# Side-chain swaps in an antibody against ribosome-binding factor A

The landmark of this site was a tyrosine on a helix of the target, with basic side chains along the same helix and a run of glutamates nearby. The target was ribosome-binding factor A from Thermodesulfatator, possibly just one domain of it, and the binder was an antibody Fv.

Target sequence: MKGHRDRRMADFIQEEISQIIREEISDPAFKEMITISRVEVSPDLKHARVYYQVHGGEEAEALVAQGFKRASSYIRRLIAKRLYTKFVPEIDFIPDKRTEEEARLEELFARIRHE

Starting binder: VH: EVQLQQSGPELVKPGASVKMSCKASGYDFADHDMHWVKQKPGQGLEWIGYIHVFFDEIKYNEKFKGKATLTSDKSSSTAYMELSSLTSEDSAVYYCARLRRSDYWGQGTLVTVSA VL: DIVMTQSPATLSVTPGDRVSLSCRASQSIRDYLHWYRQKSHESPRLLIKYANTLVSGIPSRFSGSGSGSDFTLSINSVEPEDVGVYYCQNKLSSPLTFGSGTKLEIK

Computed backbone of the complex, before any changes:
């Protein structure tokens, strides 16, 4: 269902962070194969959890995690400018270790529980 | 509109140094990389390095370490490159460029090292 | 360093021809390959980013293909204004090397 502000913000953040890490950051950590798998935005729009998958094993995962720590303030700054809102969510980057199918099932059950 | 305006041509003696400038307008200078590219007359493009203004991060092509020094000044939205210990091999046009999403290039600075 | 090899060095064509320019990387750069054109006495201009994404404002006669280490820039109907030197660039890892260029000229 589209129409909720938190869902629209999550979709925007997901797409925008995918582009930022590919095109706007030179840190070699972001040359690893990375997928932004989902974004969860709180109902009050003050917090965002950005889930990511790294395709390259434990060493690559460690590099990317450190990359997000170094880049978090930059990413938040760019998101703030592109959202045109008075409030910019705090952004946490969380490794998503679930398989693609497990993620789909968990999101479906979570959606059922909240409805 | 994004513009990169480079300083004028330089005629210099072997062994001297030259410092050229690249003034940016039409975007937030503090958010982006500035790249430098060398082109000898009638020859191809050679990547020198970049400075990322937000991260204060500088990367050089190893070939240009010790030859080129990249700096920036946020208050004037200006990037600088200094070339040291000039030889005839340094005679070239030098471009500054912002190479994110849409490329923007300066008009080039001609450096001529008189033999 | 990743070496970018372009071929041919010079390509002489007639307006309306379909042309293909080759770029080969010495190791995989996935789709991190940009194409530029430089007209005489001008700065370079980005045409294609990430192997196959046409930059806004660039005519649709330009297209890019390939991934890994072998890449092609195609112009499906060359116009006189397309004269210039075409460069590919590695965008995956530093140094962000350019190829040696392909000069496109009209017969």
């Amino acid at each position: 269902m589209k129409g909720h502000r938190d869902r629209r913000m999550a979709d925007f953040i997901q797409e925008e962070i995918s582009q930022i890490i590919r095109e706007e950051i030179s840190d070699p950590a972001f040359k690893e194969m990375i997928t932004i798998s989902r974004v969860e935005v709180s109902p009050d729009l003050k917090h965002a959890r950005v889930y990511y998958q790294v395709h390259g094993g434990e060493e690559a995962e460690a590099l990317v995690a450190q990359g997000f720590k170094r880049a978090s303030s930059y990413i938040r700054r760019l998101i703030a400018k592109r959202l045109y809102t008075k409030f910019v969510p705090e952004i946490d980057f969380i490794p998503d270790k679930r398989t693609e199918e497990e993620a789909r099932l968990e999101e479906l059950f979570a959606r059922i529980r909240h409805e | 509109e994004v513009q990169l305006q480079q300083s004028g041509p330089e005629l210099v003696k072997p062994g001297a140094s030259v410092k050229m400038s690249c003034k940016a307008s039409g975007y937030d200078f503090a958010d982006h990389d500035m790249h430098w590219v060398k082109q000898k007359p009638g020859q191809g493009l050679e990547w020198i390095g970049y400075i990322h203004v937000f991260f204060d991060e500088i990367k050089y092509n190893e070939k240009f370490k010790g030859k080129a020094t990249l700096t920036s000044d946020k208050s004037s939205s200006t990037a600088y490159m200094e070339l040291s210990s000039l030889t005839s091999e340094d005679s070239a046009v030098y471009y500054c460029a912002r190479l994110r999403r849409s490329d923007y290039w300066g008009q080039g600075t001609l450096v001529t090292v008189s033999a | 360093d990743i070496v970018m090899t372009q071929s041919p060095a010079t390509l002489s064509v007639t307006p309306g021809d379909r042309v293909s320019l080759s770029c080969r990387a010495s190791q995989s750069i996935r789709d991190y390959l940009h194409w530029y054109r430089q007209k005489s006495h001008e700065s370079p201009r980005l045409l294609i980013k990430y192997a196959n994404t046409l930059v806004s404002g660039i005519p649709s006669r330009f297209s890019g293909s390939g991934s890994g280490s072998d890449f092609t820039l195609s112009i499906n109907s060359v116009e006189p204004e397309d004269v210039g030197v075409y460069y590919c660039q590695n965008k995956l890892s530093s140094p962000l090397t350019f190829g040696s260029g392909t000069k496109l000229e009209i017969k």

Every structure here was predicted, and every change in binding was judged by computation, with nothing measured at the bench. Numbering runs sequentially along each chain.

In the starting model, heavy H52, F54 and F55 gathered around that tyrosine, target Y74, while heavy D28 and D31 paired with target R77 and K81. Heavy R101 reached target E16 and E24, and the light chain covered target R22, E23 and K31. Each variant was built on, and compared with, the incumbent, the leading design at that point.

## 1. Heavy D33A and light K91R

Following heavy D33A and light K91R, the binder was predicted to hold the target less tightly. Heavy position 33, in CDR-H1, had no lasting contact either way. In CDR-L3, the backbone hydrogen bond from light 91 to target K31 disappeared. Light S93 settled against that lysine, but light K49 lost its salt bridge to target E23. Either swap could have been responsible, and the starting design stayed.

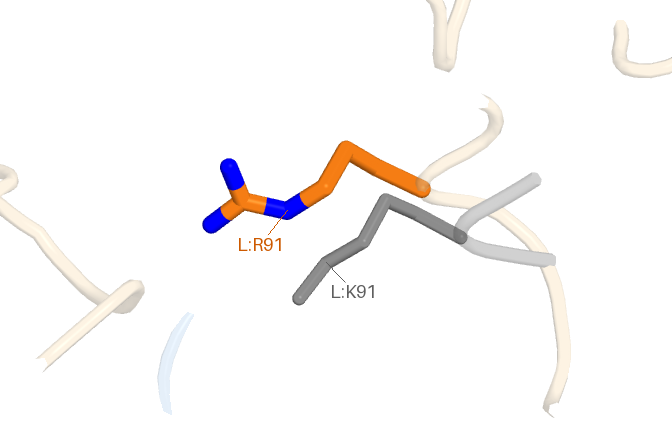
Light K91R, with no target residue close enough to draw; close-ups show the old side chain in gray, the new one in orange and target residues in blue. In every panel, a dashed line is a polar contact in that particular model; the text goes by what most predictions agree on, which may be fewer bonds.

## 2. Heavy H52F and light T53K

In this binder, heavy H52F with light T53K boosted predicted binding. The phenylalanine in CDR-H2 lay against target Y74 as the histidine had, and a less polar ring may have suited that aromatic neighbor better. Light 53, in CDR-L2, stayed clear of the target, though its new charge could have acted at a distance. The credit could not be divided, and both swaps were carried forward.

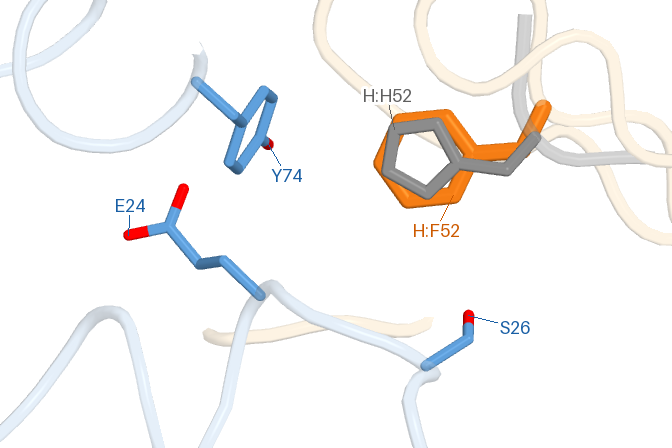
Heavy H52F with target E24, S26 and Y74.

## 3. Light Y32H

What light Y32H did to modelled binding was weaken it. The CDR-L1 tyrosine had rested against target K31, which the histidine only grazed. Heavy R100 gained packing with target S26, while heavy R101 lost its packing with target Q19. A polar imidazole may have been a poor neighbor for the lysine, and the swap was dropped.

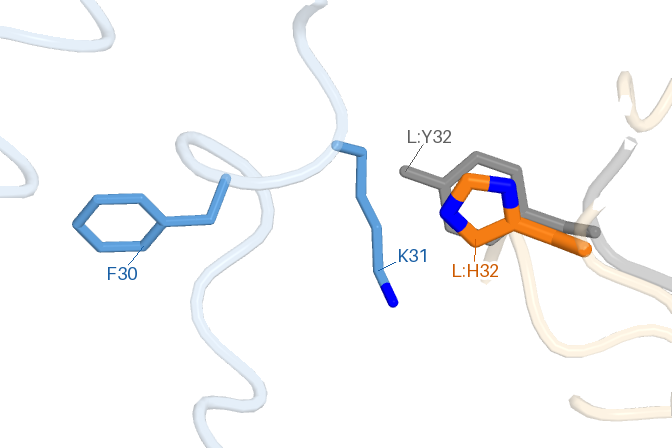
Light Y32H with target F30 and K31.

## 4. Heavy D31L and heavy R101K

With heavy D31L and R101K, the binder was expected to grip less tightly. In CDR-H1, leucine kept the backbone hydrogen bond to target Y74 and lay against target R77 and K81, but could not form the aspartate's salt bridges to them. In CDR-H3, lysine lost the arginine's salt bridges to target E16 and E24 and its hydrogen bond to target Q19, yet remained near the like charge of target R82.

New hydrogen bonds from heavy R100 to target Y74 and the E24 backbone did not compensate. Lost charge pairing was the likely cause, at either position or both. Neither swap was kept.

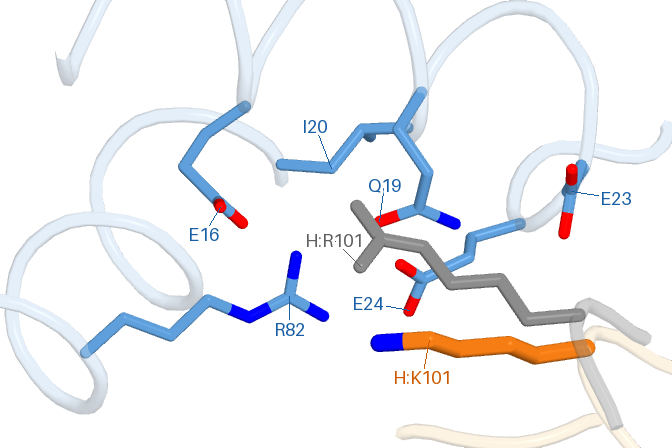
Heavy R101K with target E16, Q19, I20, E23, E24 and R82.

## 5. Heavy R100G

Heavy R100G boosted computed binding. This CDR-H3 arginine had leaned on target E24 and hydrogen-bonded to target S26, whereas glycine merely brushed target E23. Its neighbors gained, however: heavy R101 formed a salt bridge with target E23, and heavy F52 reached target S26.

Removing a bulky side chain may have let the loops seat better, even though light K91 lost its backbone bond to target K31 and heavy E57 approached the like-charged target D27. This variant became the incumbent.

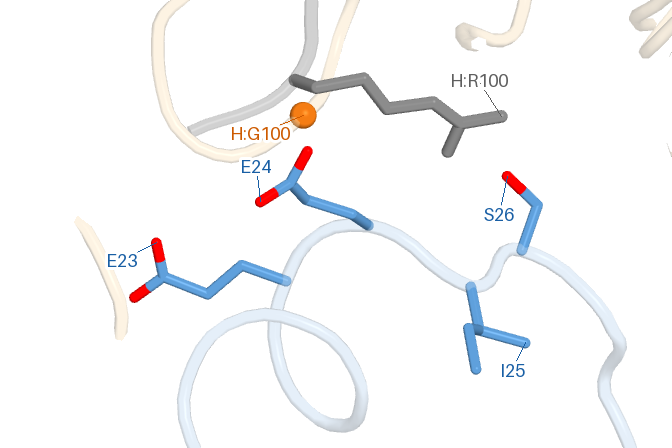
Heavy R100G with target E23, E24, I25 and S26.

## 6. Light Y32A

Light Y32A left predicted binding about where it was. Alanine gave up the ring's contact with target K31 and only skimmed target R22. Light K49 picked up packing with target E23 as heavy R101 lost its salt bridge there. The ring was evidently dispensable in this background, so the earlier histidine result was probably more than a matter of lost bulk. The incumbent kept its tyrosine.

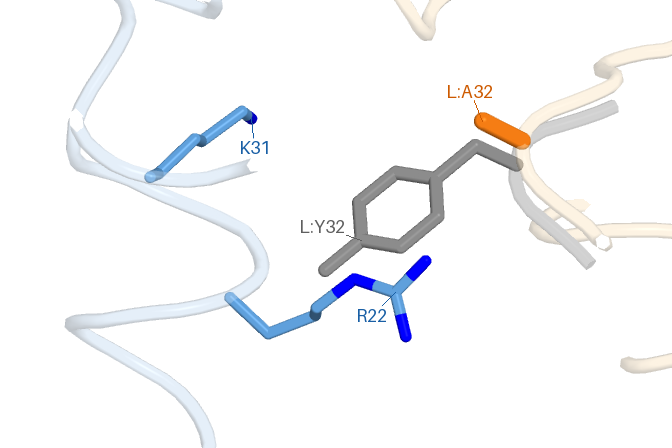
Light Y32A with target R22 and K31.

## 7. Heavy Y50V

Following heavy Y50V, the binder was predicted to bind far less tightly. The CDR-H2 tyrosine had pressed against target S26 and hydrogen-bonded to its backbone. Valine, short and lacking a hydroxyl, hardly reached it.

Heavy D33 and H35 found hydrogen bonds to that serine, but heavy F52 left target Y74 for D27, and heavy D31 and F54 lost packing with target R77 and S73, respectively. The tyrosine seemed to hold the surrounding loops in register, and it stayed.

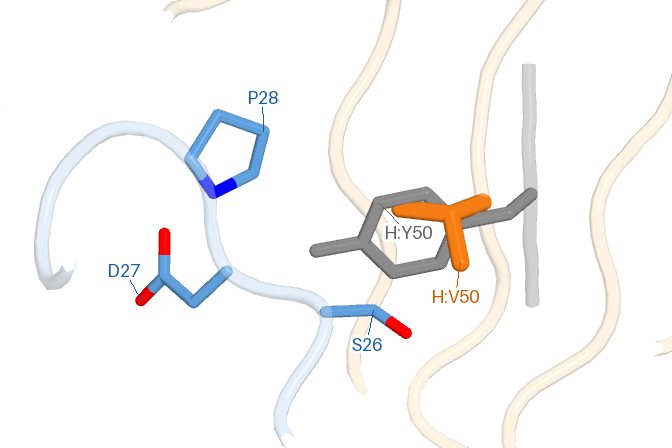
Heavy Y50V with target S26, D27 and P28.

## 8. Heavy F52V and light K49Y

Together, heavy F52V and light K49Y sharply reduced predicted binding. The phenylalanine had spanned target S26 and Y74, and the framework lysine had paired with target E23. The variant could not be placed reliably on the target, so its contacts were unreadable. Losing the ring, the charge or both could have done it, and the pair was discarded.

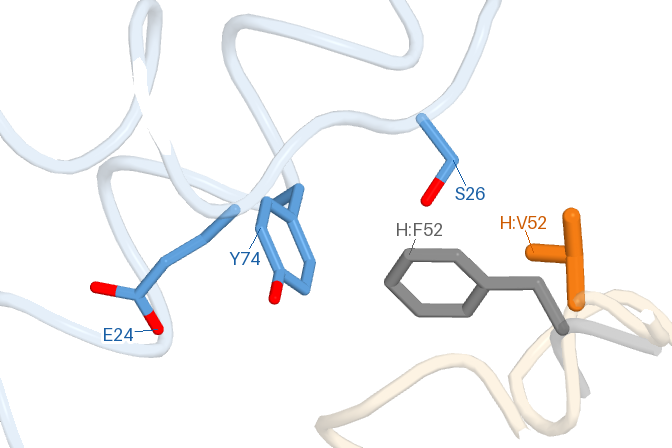
Heavy F52V, laid onto the incumbent's pose, with target E24, S26 and Y74.

## 9. Heavy D31S

Heavy D31S greatly weakened modelled binding. Serine preserved the backbone bond to target Y74 and hydrogen-bonded to target R77, but the salt bridges to target R77 and K81 went, along with packing against target R77 and L78. Heavy F55 also slipped off target I25, although light K91 regained its bond to target K31. Like the earlier leucine, serine was neutral, and this lone swap pointed to the negative charge as what mattered. The aspartate was retained.

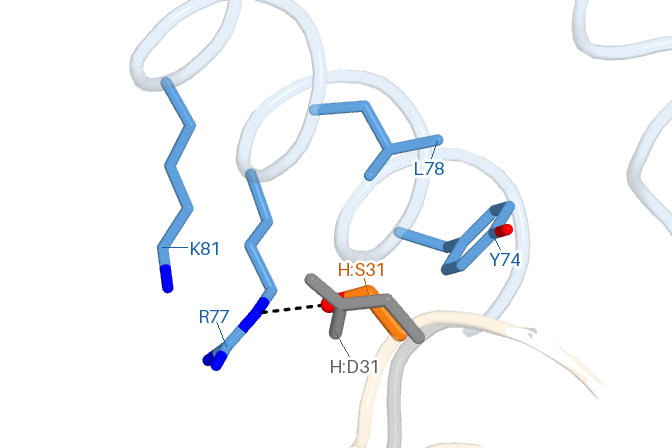
Heavy D31S with target Y74, R77, L78 and K81.

## 10. Light K91I

After light K91I, the binder was expected to hold on much less tightly. The local contacts did not explain this: lysine had scarcely met target K31, while isoleucine made a backbone hydrogen bond to it. The losses lay elsewhere, between heavy F52 and target S26, heavy F54 and target S73, and light L92 and target E32. Perhaps a branched, uncharged residue disturbed CDR-L3 or its fit against the heavy chain. The incumbent stood.

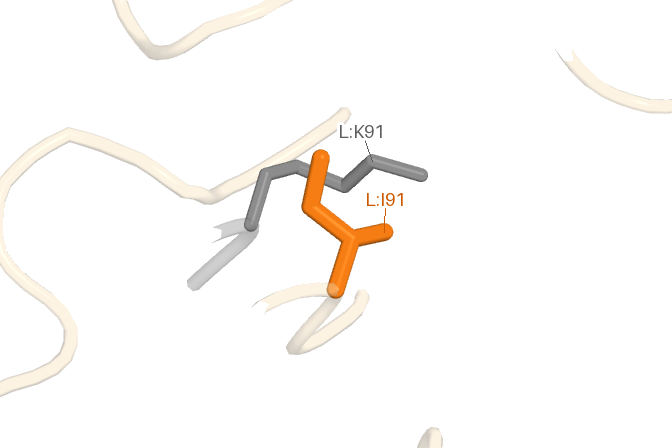
Light K91I, with no target residue close enough to draw.

## 11. Light R30Q

Light R30Q did not appreciably alter predicted binding. The CDR-L1 arginine's hydrogen bond to the backbone of target K31 dwindled to a glancing contact, while light K91 recovered its own bond to that residue. Heavy F52 and F55 came away from target S26 and I25, and heavy E57 left the like charge of target D27. These shifts may have cancelled out, and the swap was not adopted.

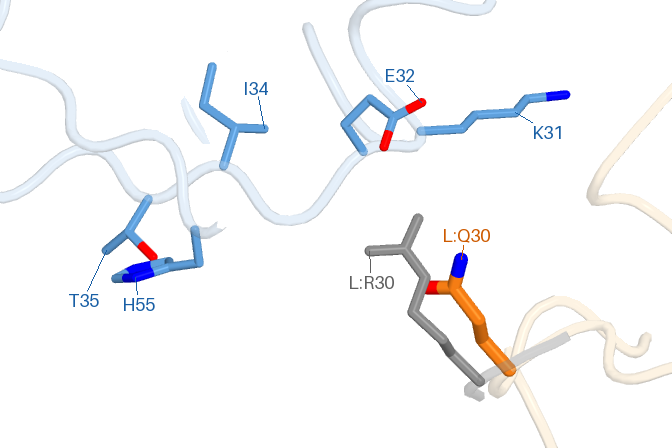
Light R30Q with target K31, E32, I34, T35 and H55.

## 12. Light S94D

What light S94D did to computed binding was strengthen it. Neither residue at this CDR-L3 position made a persistent contact with the target. Light K91 regained its backbone bond to target K31, while heavy D31, F52 and F54 lost packing with target L78, S26 and S73, respectively. That bond had also returned in much poorer variants, so the contacts offered no real explanation. An effect on loop shape or long-range charge was possible. The swap joined the incumbent.

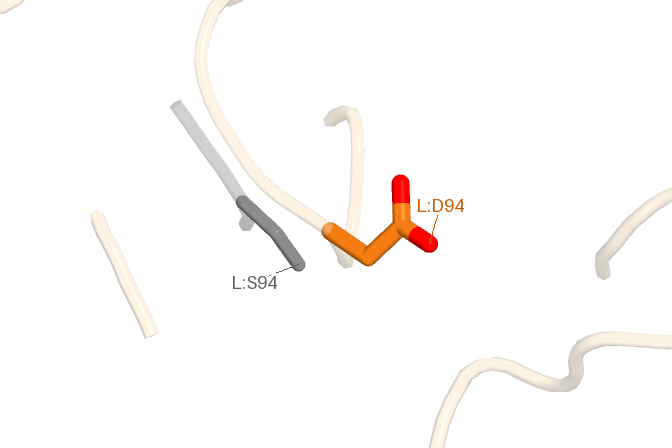
Light S94D, with no target residue close enough to draw.

## 13. Light K91R

With light K91R alone, the binder was predicted to bind about as tightly as the incumbent. Arginine kept the backbone bond to target K31. Set beside isoleucine, this suggested that the position suited a long, basic side chain. It also cast suspicion on heavy D33A in the first variant, though the background had since changed. Lysine stayed.

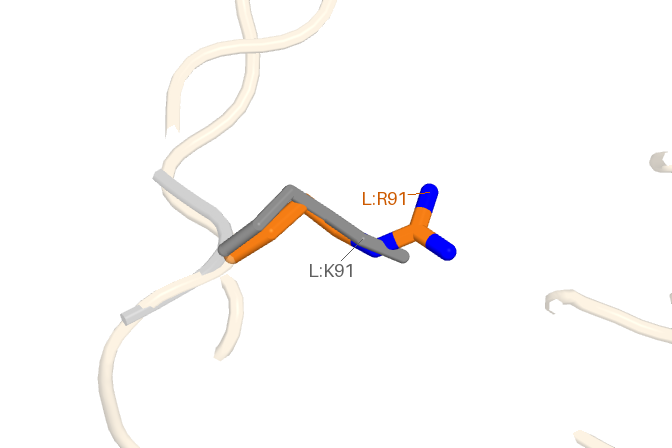
Light K91R, with no target residue near enough to appear.

## 14. Heavy E57T

Heavy E57T made no real difference to modelled binding. The CDR-H2 glutamate had been at the very edge of target S26, and threonine had no stable contact at all. The position appeared too peripheral to matter much, and the incumbent was unchanged.

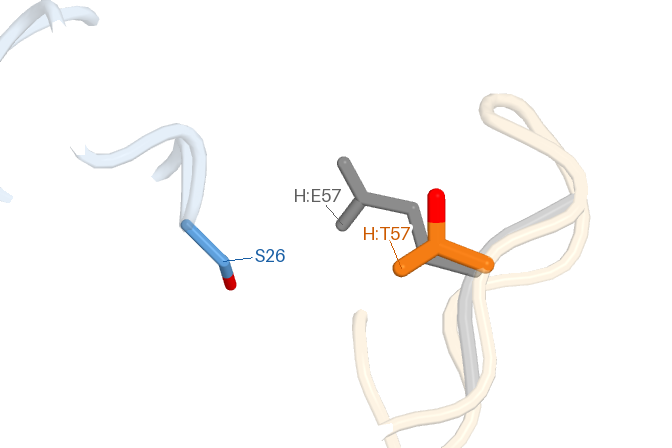
Heavy E57T with target S26.

## 15. Heavy F54Y

Heavy F54Y left predicted binding essentially as it was. Tyrosine preserved the CDR-H2 ring's packing against target Y74 and R77 and added a hydrogen bond to the target Y74 backbone. That bond may only have repaid the cost of taking a hydroxyl out of water. The swap was not kept.

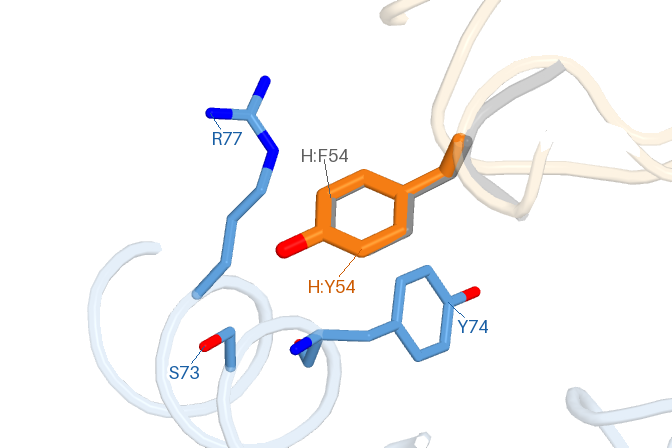
Heavy F54Y with target S73, Y74 and R77.

## The resulting design

The best design was variant 12, carrying heavy H52F and R100G with light T53K and S94D. It was predicted to bind far better than the start, with a confidently modelled interface.

Final binder: VH: EVQLQQSGPELVKPGASVKMSCKASGYDFADHDMHWVKQKPGQGLEWIGYIFVFFDEIKYNEKFKGKATLTSDKSSSTAYMELSSLTSEDSAVYYCARLGRSDYWGQGTLVTVSA VL: DIVMTQSPATLSVTPGDRVSLSCRASQSIRDYLHWYRQKSHESPRLLIKYANKLVSGIPSRFSGSGSGSDFTLSINSVEPEDVGVYYCQNKLSDPLTFGSGTKLEIK

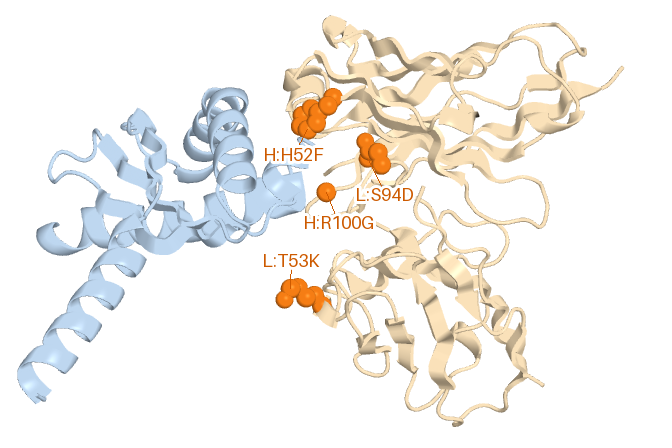
The whole final complex, with the target in pale blue, the binder in pale orange and side chains that differ from the start as orange spheres.

## What this target wanted

The predictions favored an acid at heavy 31, facing target R77 and K81 alongside heavy D28, and a tyrosine at heavy 50 against target S26. Around target Y74, the best design had aromatic rings at heavy 52, 54 and 55, with phenylalanine or tyrosine serving at 54. Heavy R101 and light K49 met the target's glutamates and looked worth keeping, as did heavy D33, though these and heavy 52 were only changed in pairs. Light D31 and Y50 held target R22 but went untested.

The models also preferred glycine to arginine at heavy 100, aspartate to serine at light 94, and lysine or arginine at light 91. Light R30 and heavy E57 tolerated neutral replacements, and light Y32 tolerated alanine. The swaps to avoid, by prediction, were a neutral residue at heavy 31, valine at heavy 50, isoleucine at light 91 and, less severely, histidine at light 32.